User: The target is a bacterial acetyltransferase.

Target sequence: MQPWLIRFALPSETEYLTELALRSKAYWGYSEEFINACRQGFTVDLNYIEQNPTFVLENKELIIGFYSLEHLSENEVELGFLFIEPSEIGKGYGRKLIMHAKQQGQNLGYRRIIIQSDPNAEQFYLNVGGTRIGTKKYANIPNREFPLLQIDLHEIHL

Starting minibinder: MIEIEDLPERQREYIERLLKRYGLNFDLDDVEILKKTPNKVYLRLSDGRTFVMEFTDDDGVYALIPKKP

Predicted starting complex, target first:
């Protein structure tokens, strides 16, 4: 039996995925005040997964991480979420999810994935084929910017 | 016609896991195999949803929405 599977998120999993996203964000050392202020922006609910392809990685029936894709334009899709359970960070699961996201974005007809990266994750995205295309300011946090990256999909042959 | 029983046991087990997650019983009436390559199996469920299961070299499986025609 294989140890891991990537599949669609289920309606029953939305609250679990929201809490996973908040735990994963807190891994980078953000304050509880910041995390609570961002809770709505990390909310995964039924309407979200109905409108945006959302996939989980499970291992031995435990959800390890997830990602989603949000339509931007005919050629561009945004990586809406990518989060890994904190105790599982650094074990290659993020790479598995990104490789899946590349294939899924290509299957849906997009040419590029756009990524608004946590600064702490930029090197991870660069290592998996991302290129920096700029920065963007946080909406509610003065003088803070996050990296903006893209992954080109037309080169994928898998 | 490709039958579920014609797939390697590993692939059948993964398909069963996927169907169970979606609340479907694994049997011939719920799954049609549309085509197969060495590492991919294209499925259509009785509710019309289509998946491609991609089997990786490290014993993993991806369930993907297939390319549109």

All structures and binding effects discussed here are predicted by computation, not measured.

The first round is I65Y. What happens?

Reply: The binder's I65, in a loop, rests against target F8, F55, Q104 and L108, and its backbone hydrogen-bonds to Q104 and N107. Tyrosine is predicted to be damaging, so the start remains the reference, the best design so far. The variant cannot be placed reliably; the ring may be too large for this site.

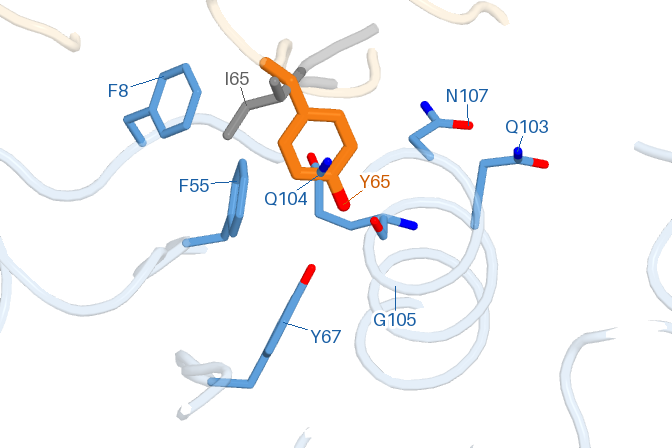
I65Y overlaid on the earlier pose, with the old side chain gray, the new one orange, and target residues including F8, F55 and Q104 blue. Only one of the repeated predictions is pictured each time, with dashes for its possible hydrogen bonds; the discussion ignores those that don't recur across predictions.

User: What about A63F?

Reply: A63, on binder strand 4, makes only backbone hydrogen bonds, to target I6 and H100. Computed binding goes up sharply, and this becomes the reference. F63 keeps both bonds and lies against target R7. The added buried surface probably outweighs a lost hydrogen bond from binder Y22 to the target's F8 backbone.

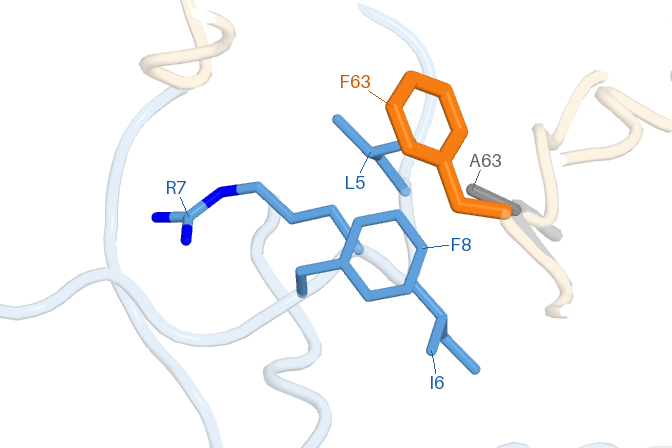
A63F beside target L5, I6, R7 and F8.

User: And R17L together with Y62M?

Reply: R17, on binder helix 1, grazes target P3, while Y62, on strand 4, contacts target W4, I6 and H100. The pair is predicted to be beneficial and joins the reference. L17 brushes target L5, M62 keeps the tyrosine's partners, and binder D58 gains a hydrogen bond to target W4. Flexible methionine may fit better, but neither mutation can be credited alone.

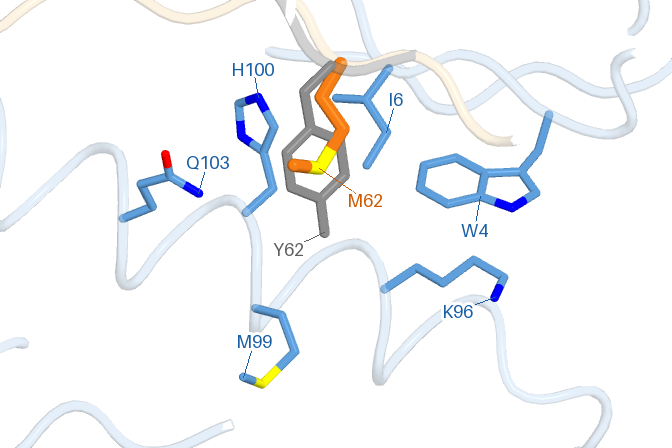
Y62M among target W4, I6 and H100.

User: What does D59T do?

Reply: D59 begins binder strand 4, against target P3. Computed binding drops steeply, and no dependable pose emerges. Aspartate may support a local backbone shape that threonine does not.

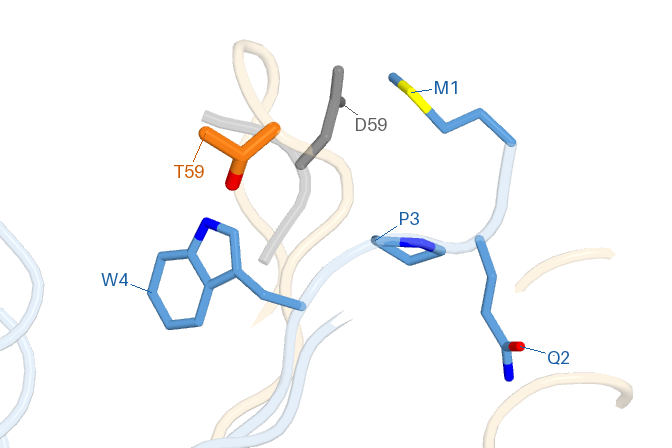
D59T near target Q2, P3 and W4.

User: How does D58M fare?

Reply: The binder's loop residue D58 touches and hydrogen-bonds to target W4, and forms a salt bridge with K96. Methionine is predicted to be deleterious. Only a backbone hydrogen bond to W4 remains, suggesting that the charge pairing matters.

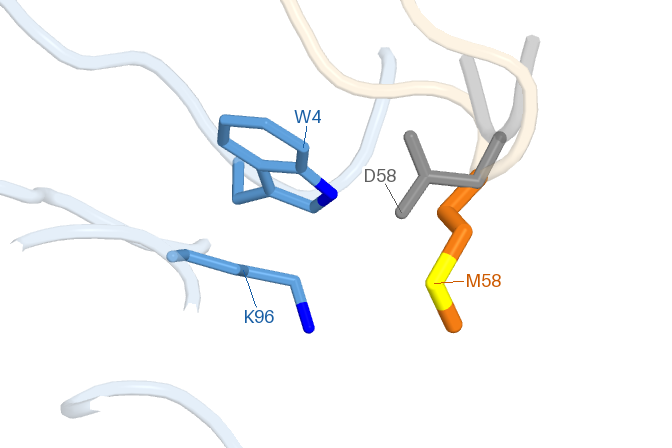
D58M with target W4 and K96.

User: What if K40R and F63W come together?

Reply: K40, on binder strand 2, just reaches target Q103, and the F63 ring lies on target L5 and R7. Computed binding goes down. R40 hydrogen-bonds to Q103, and binder Y14 and L18 gain contacts, but W63 keeps only its backbone bonds. Lost ring packing is a plausible cause, though the mutations are not separated.

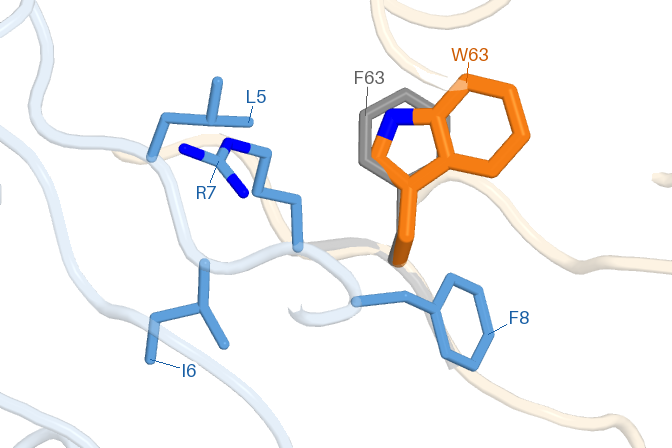
F63W beside target L5, I6, R7 and F8.

User: And V61Y?

Reply: V61, on binder strand 4, touches target Q2 and L5 and pairs its backbone with W4 and I6. The mutation is predicted to be damaging. Y61 retains the pairing but contacts target P3 instead, perhaps because its ring cannot fit where valine sits.

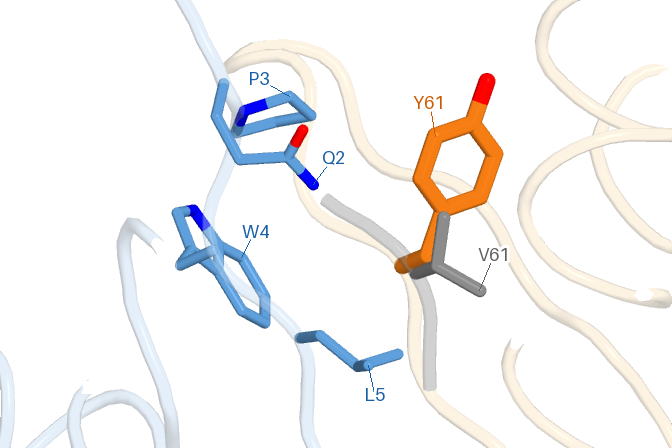
V61Y with target Q2, P3, W4 and L5.

User: What comes of D59Y?

Reply: This replaces the binder aspartate lying against target P3, and is predicted to be strongly deleterious. As with threonine, the binder has no reliable placement. Both results could reflect a need for aspartate's shape or charge.

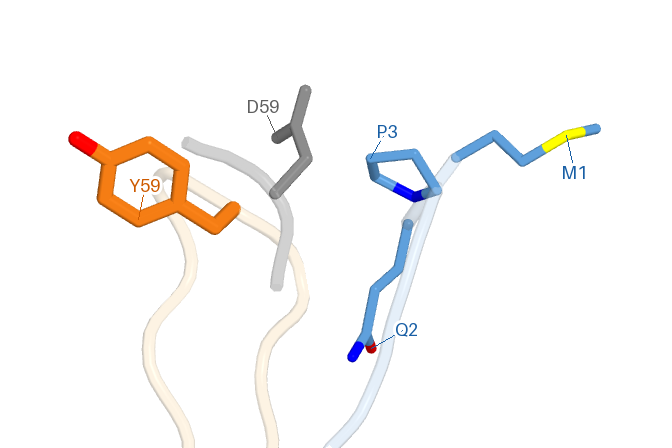
D59Y near target M1, Q2 and P3.

User: How about F51Q?

Reply: F51, on binder strand 3, meets target F8. Computed binding falls. Glutamine still reaches F8, but a polar amide is probably a poorer partner for that ring than another aromatic.

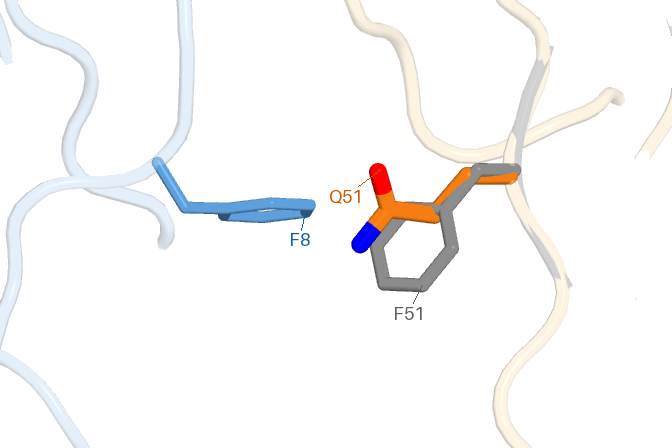
F51Q next to target F8.

User: What happens with E54N?

Reply: E54, also on binder strand 3, hydrogen-bonds to target Q103. Asparagine is predicted to be damaging. It hardly contacts Q103, likely being too short to keep the bond.

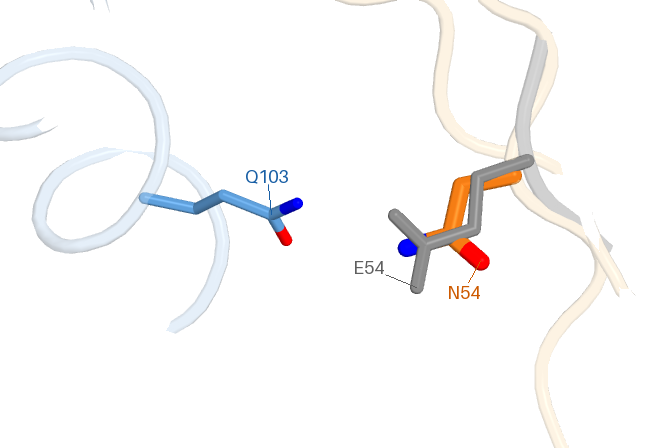
E54N and target Q103.

User: And K40Q?

Reply: Binder K40 has only a glancing contact with target Q103. The mutation is predicted to be neutral, and the reference keeps lysine. Q40 has no persistent target contact, so there was probably little to lose.

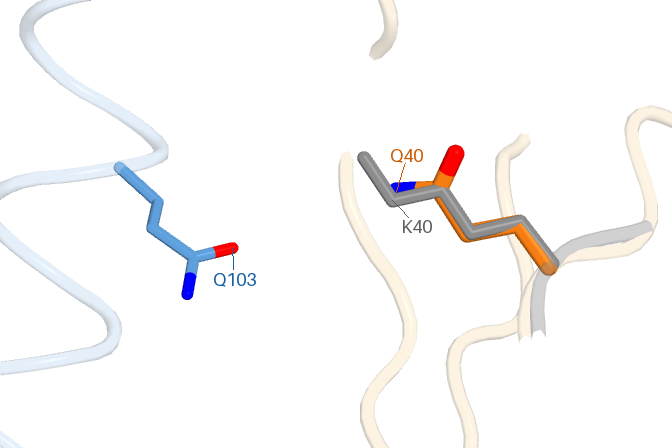
K40Q and target Q103.

User: What does G60V do?

Reply: G60, on binder strand 4, skims target Q2 and W4. Computed binding goes down. The binder shifts, with V60 touching target L5 and pairing with W4 and I6, as binder V61 does in the reference. Binder T56 loses its packing on W4, and D58 its hydrogen bond there. The strand appears to slip into a less favorable register.

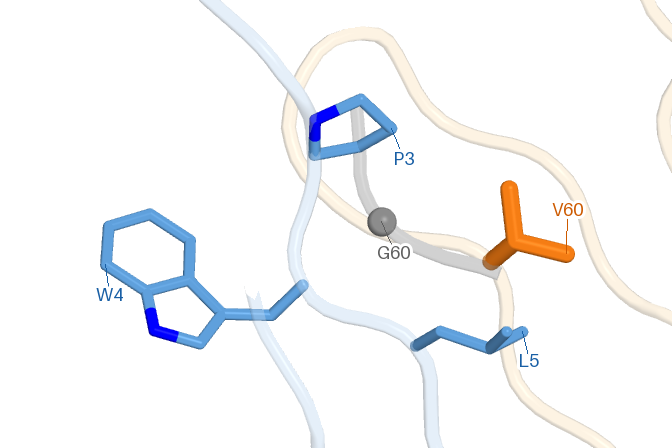
G60V near target P3, W4 and L5, with the old binder overlaid on the new pose.

User: What about V61G?

Reply: The binder's V61 side chain contacts target Q2 and L5. Removing it is predicted to be severely damaging. Backbone pairing survives, but those contacts vanish, and binder F63 leaves target R7. Glycine probably leaves a gap and loosens the strand.

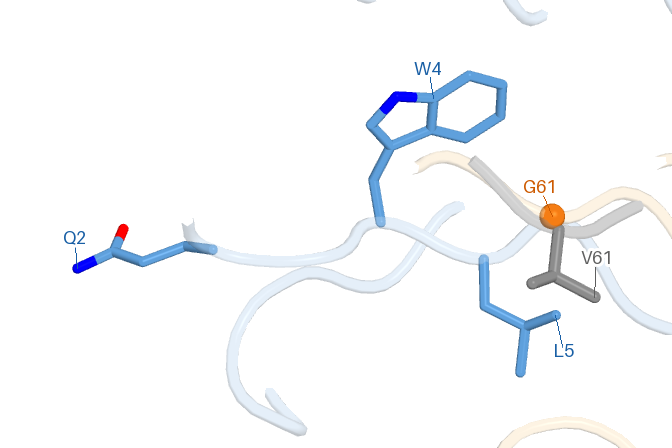
V61G with target Q2, W4 and L5.

User: How does L64Y fare?

Reply: L64, on binder strand 4, lies against H100, Q103 and Q104 of a target helix. Tyrosine is predicted to be advantageous and enters the reference. It keeps the same partners, and its broad ring and hydroxyl may suit this polar surface better. Binder R21 also moves away from the like-charged target R7, giving up a salt bridge to target E58 to touch F8 and hydrogen-bond to the I49 backbone. Binder L18 reaches F8 too.

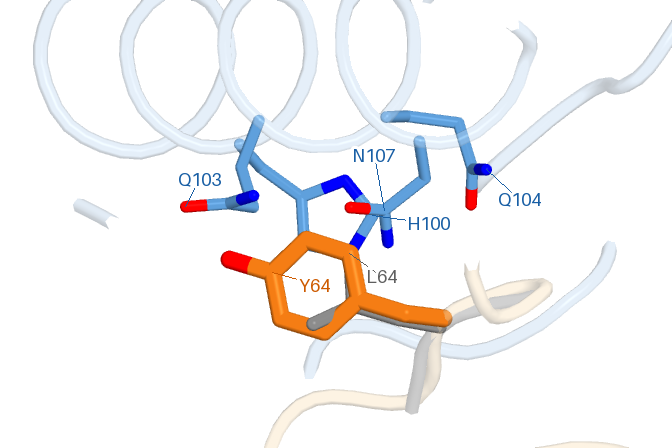
L64Y against target H100, Q103, Q104 and N107.

User: And E13D?

Reply: E13, on binder helix 1, has no lasting target contact. Computed binding declines. D13 has none either, though binder R21 loses target F8 and I49. Direct contacts do not explain this; aspartate's weaker preference for helices might.

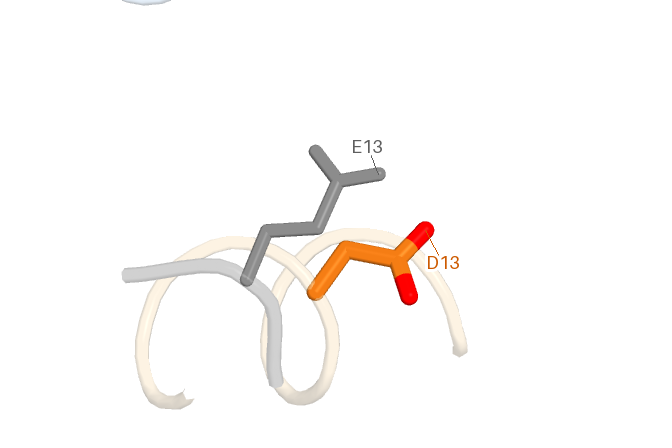
E13D, with the old binder overlaid on the new pose and no target residue close enough to draw.

User: What comes of V61A?

Reply: In the current reference, binder V61 touches target L5 and pairs with W4 and I6. Alanine is predicted to be deleterious. It holds the pairing but misses L5. Taken with glycine and tyrosine, this suggests a site sized for valine.

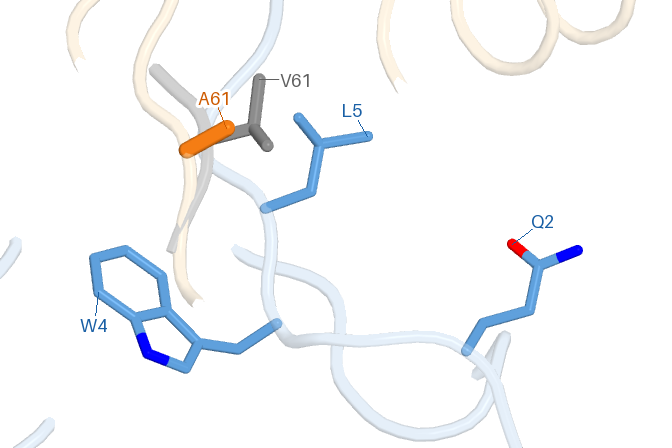
V61A with target Q2, W4 and L5.

User: How about G60I?

Reply: Binder G60 now only grazes target W4. Computed binding plunges. Like valine, I60 takes over the pairing with target W4 and I6, here touching P3 and L5. The pose shifts, and binder L18 and R21 lose target F8, again suggesting a costly change of register.

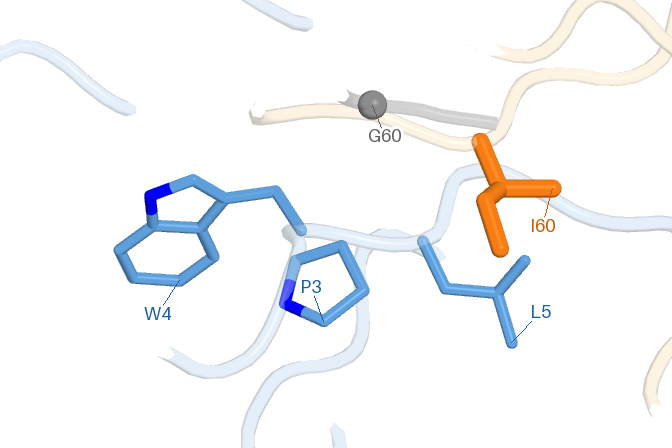
G60I near target P3, W4 and L5, with the old binder overlaid on the new pose.

User: What does I65K do?

Reply: Binder I65 nestles among target F8, P53, Q104 and L108. Lysine is predicted to be damaging. It keeps the backbone bonds to target Q104 and N107, but its side chain meets only F8. This largely nonpolar pocket probably disfavors a charge.

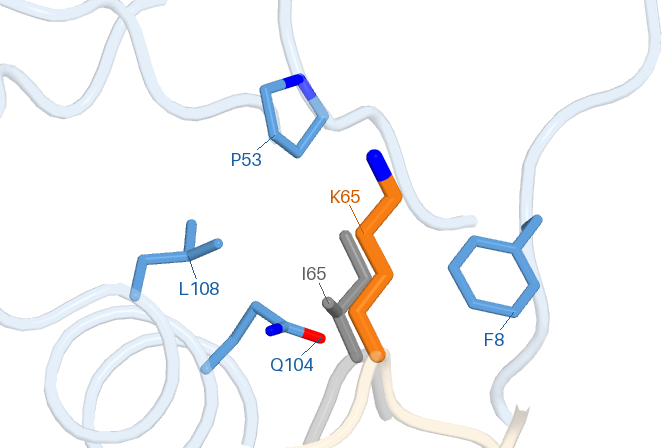
I65K among target F8, P53, Q104 and L108.

User: Which design is best overall?

Reply: The one carrying R17L, Y62M, A63F and L64Y. Its computed binding is far better than the start's, and its interface is predicted with confidence.

Final sequence: MIEIEDLPERQREYIELLLKRYGLNFDLDDVEILKKTPNKVYLRLSDGRTFVMEFTDDDGVMFYIPKKP

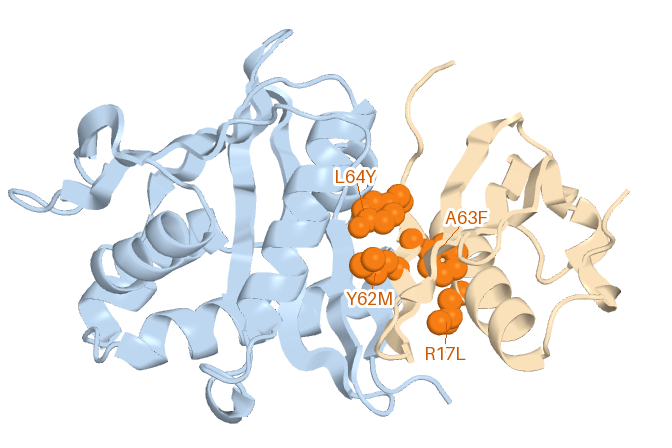
The final complex, with the target pale blue, the binder pale orange, and side chains that differ from the start as orange spheres.

User: What does this target want from a binder?

Reply: The predictions favor a binder strand that pairs with the backbone of target W4 and I6. Along it, they favor valine at 61 against target L5, phenylalanine at 63 over target L5, R7 and F8, and tyrosine at 64 on the target helix. Methionine at 62 fits against target W4, I6 and H100, though its benefit is seen only together with binder L17.

Around that strand, the preferred binder has I65 in the nonpolar pocket, aromatic F51 against target F8, acidic D58 by target K96, and E54 long enough to reach target Q103. Binder D59 and G60 are best retained, as is E13 in the helix.

The predictions argue against branched side chains at binder position 60, shrinking or greatly enlarging 61, tyrosine or lysine at 65, a polar amide at 51, and removing the acid at 58 or 59.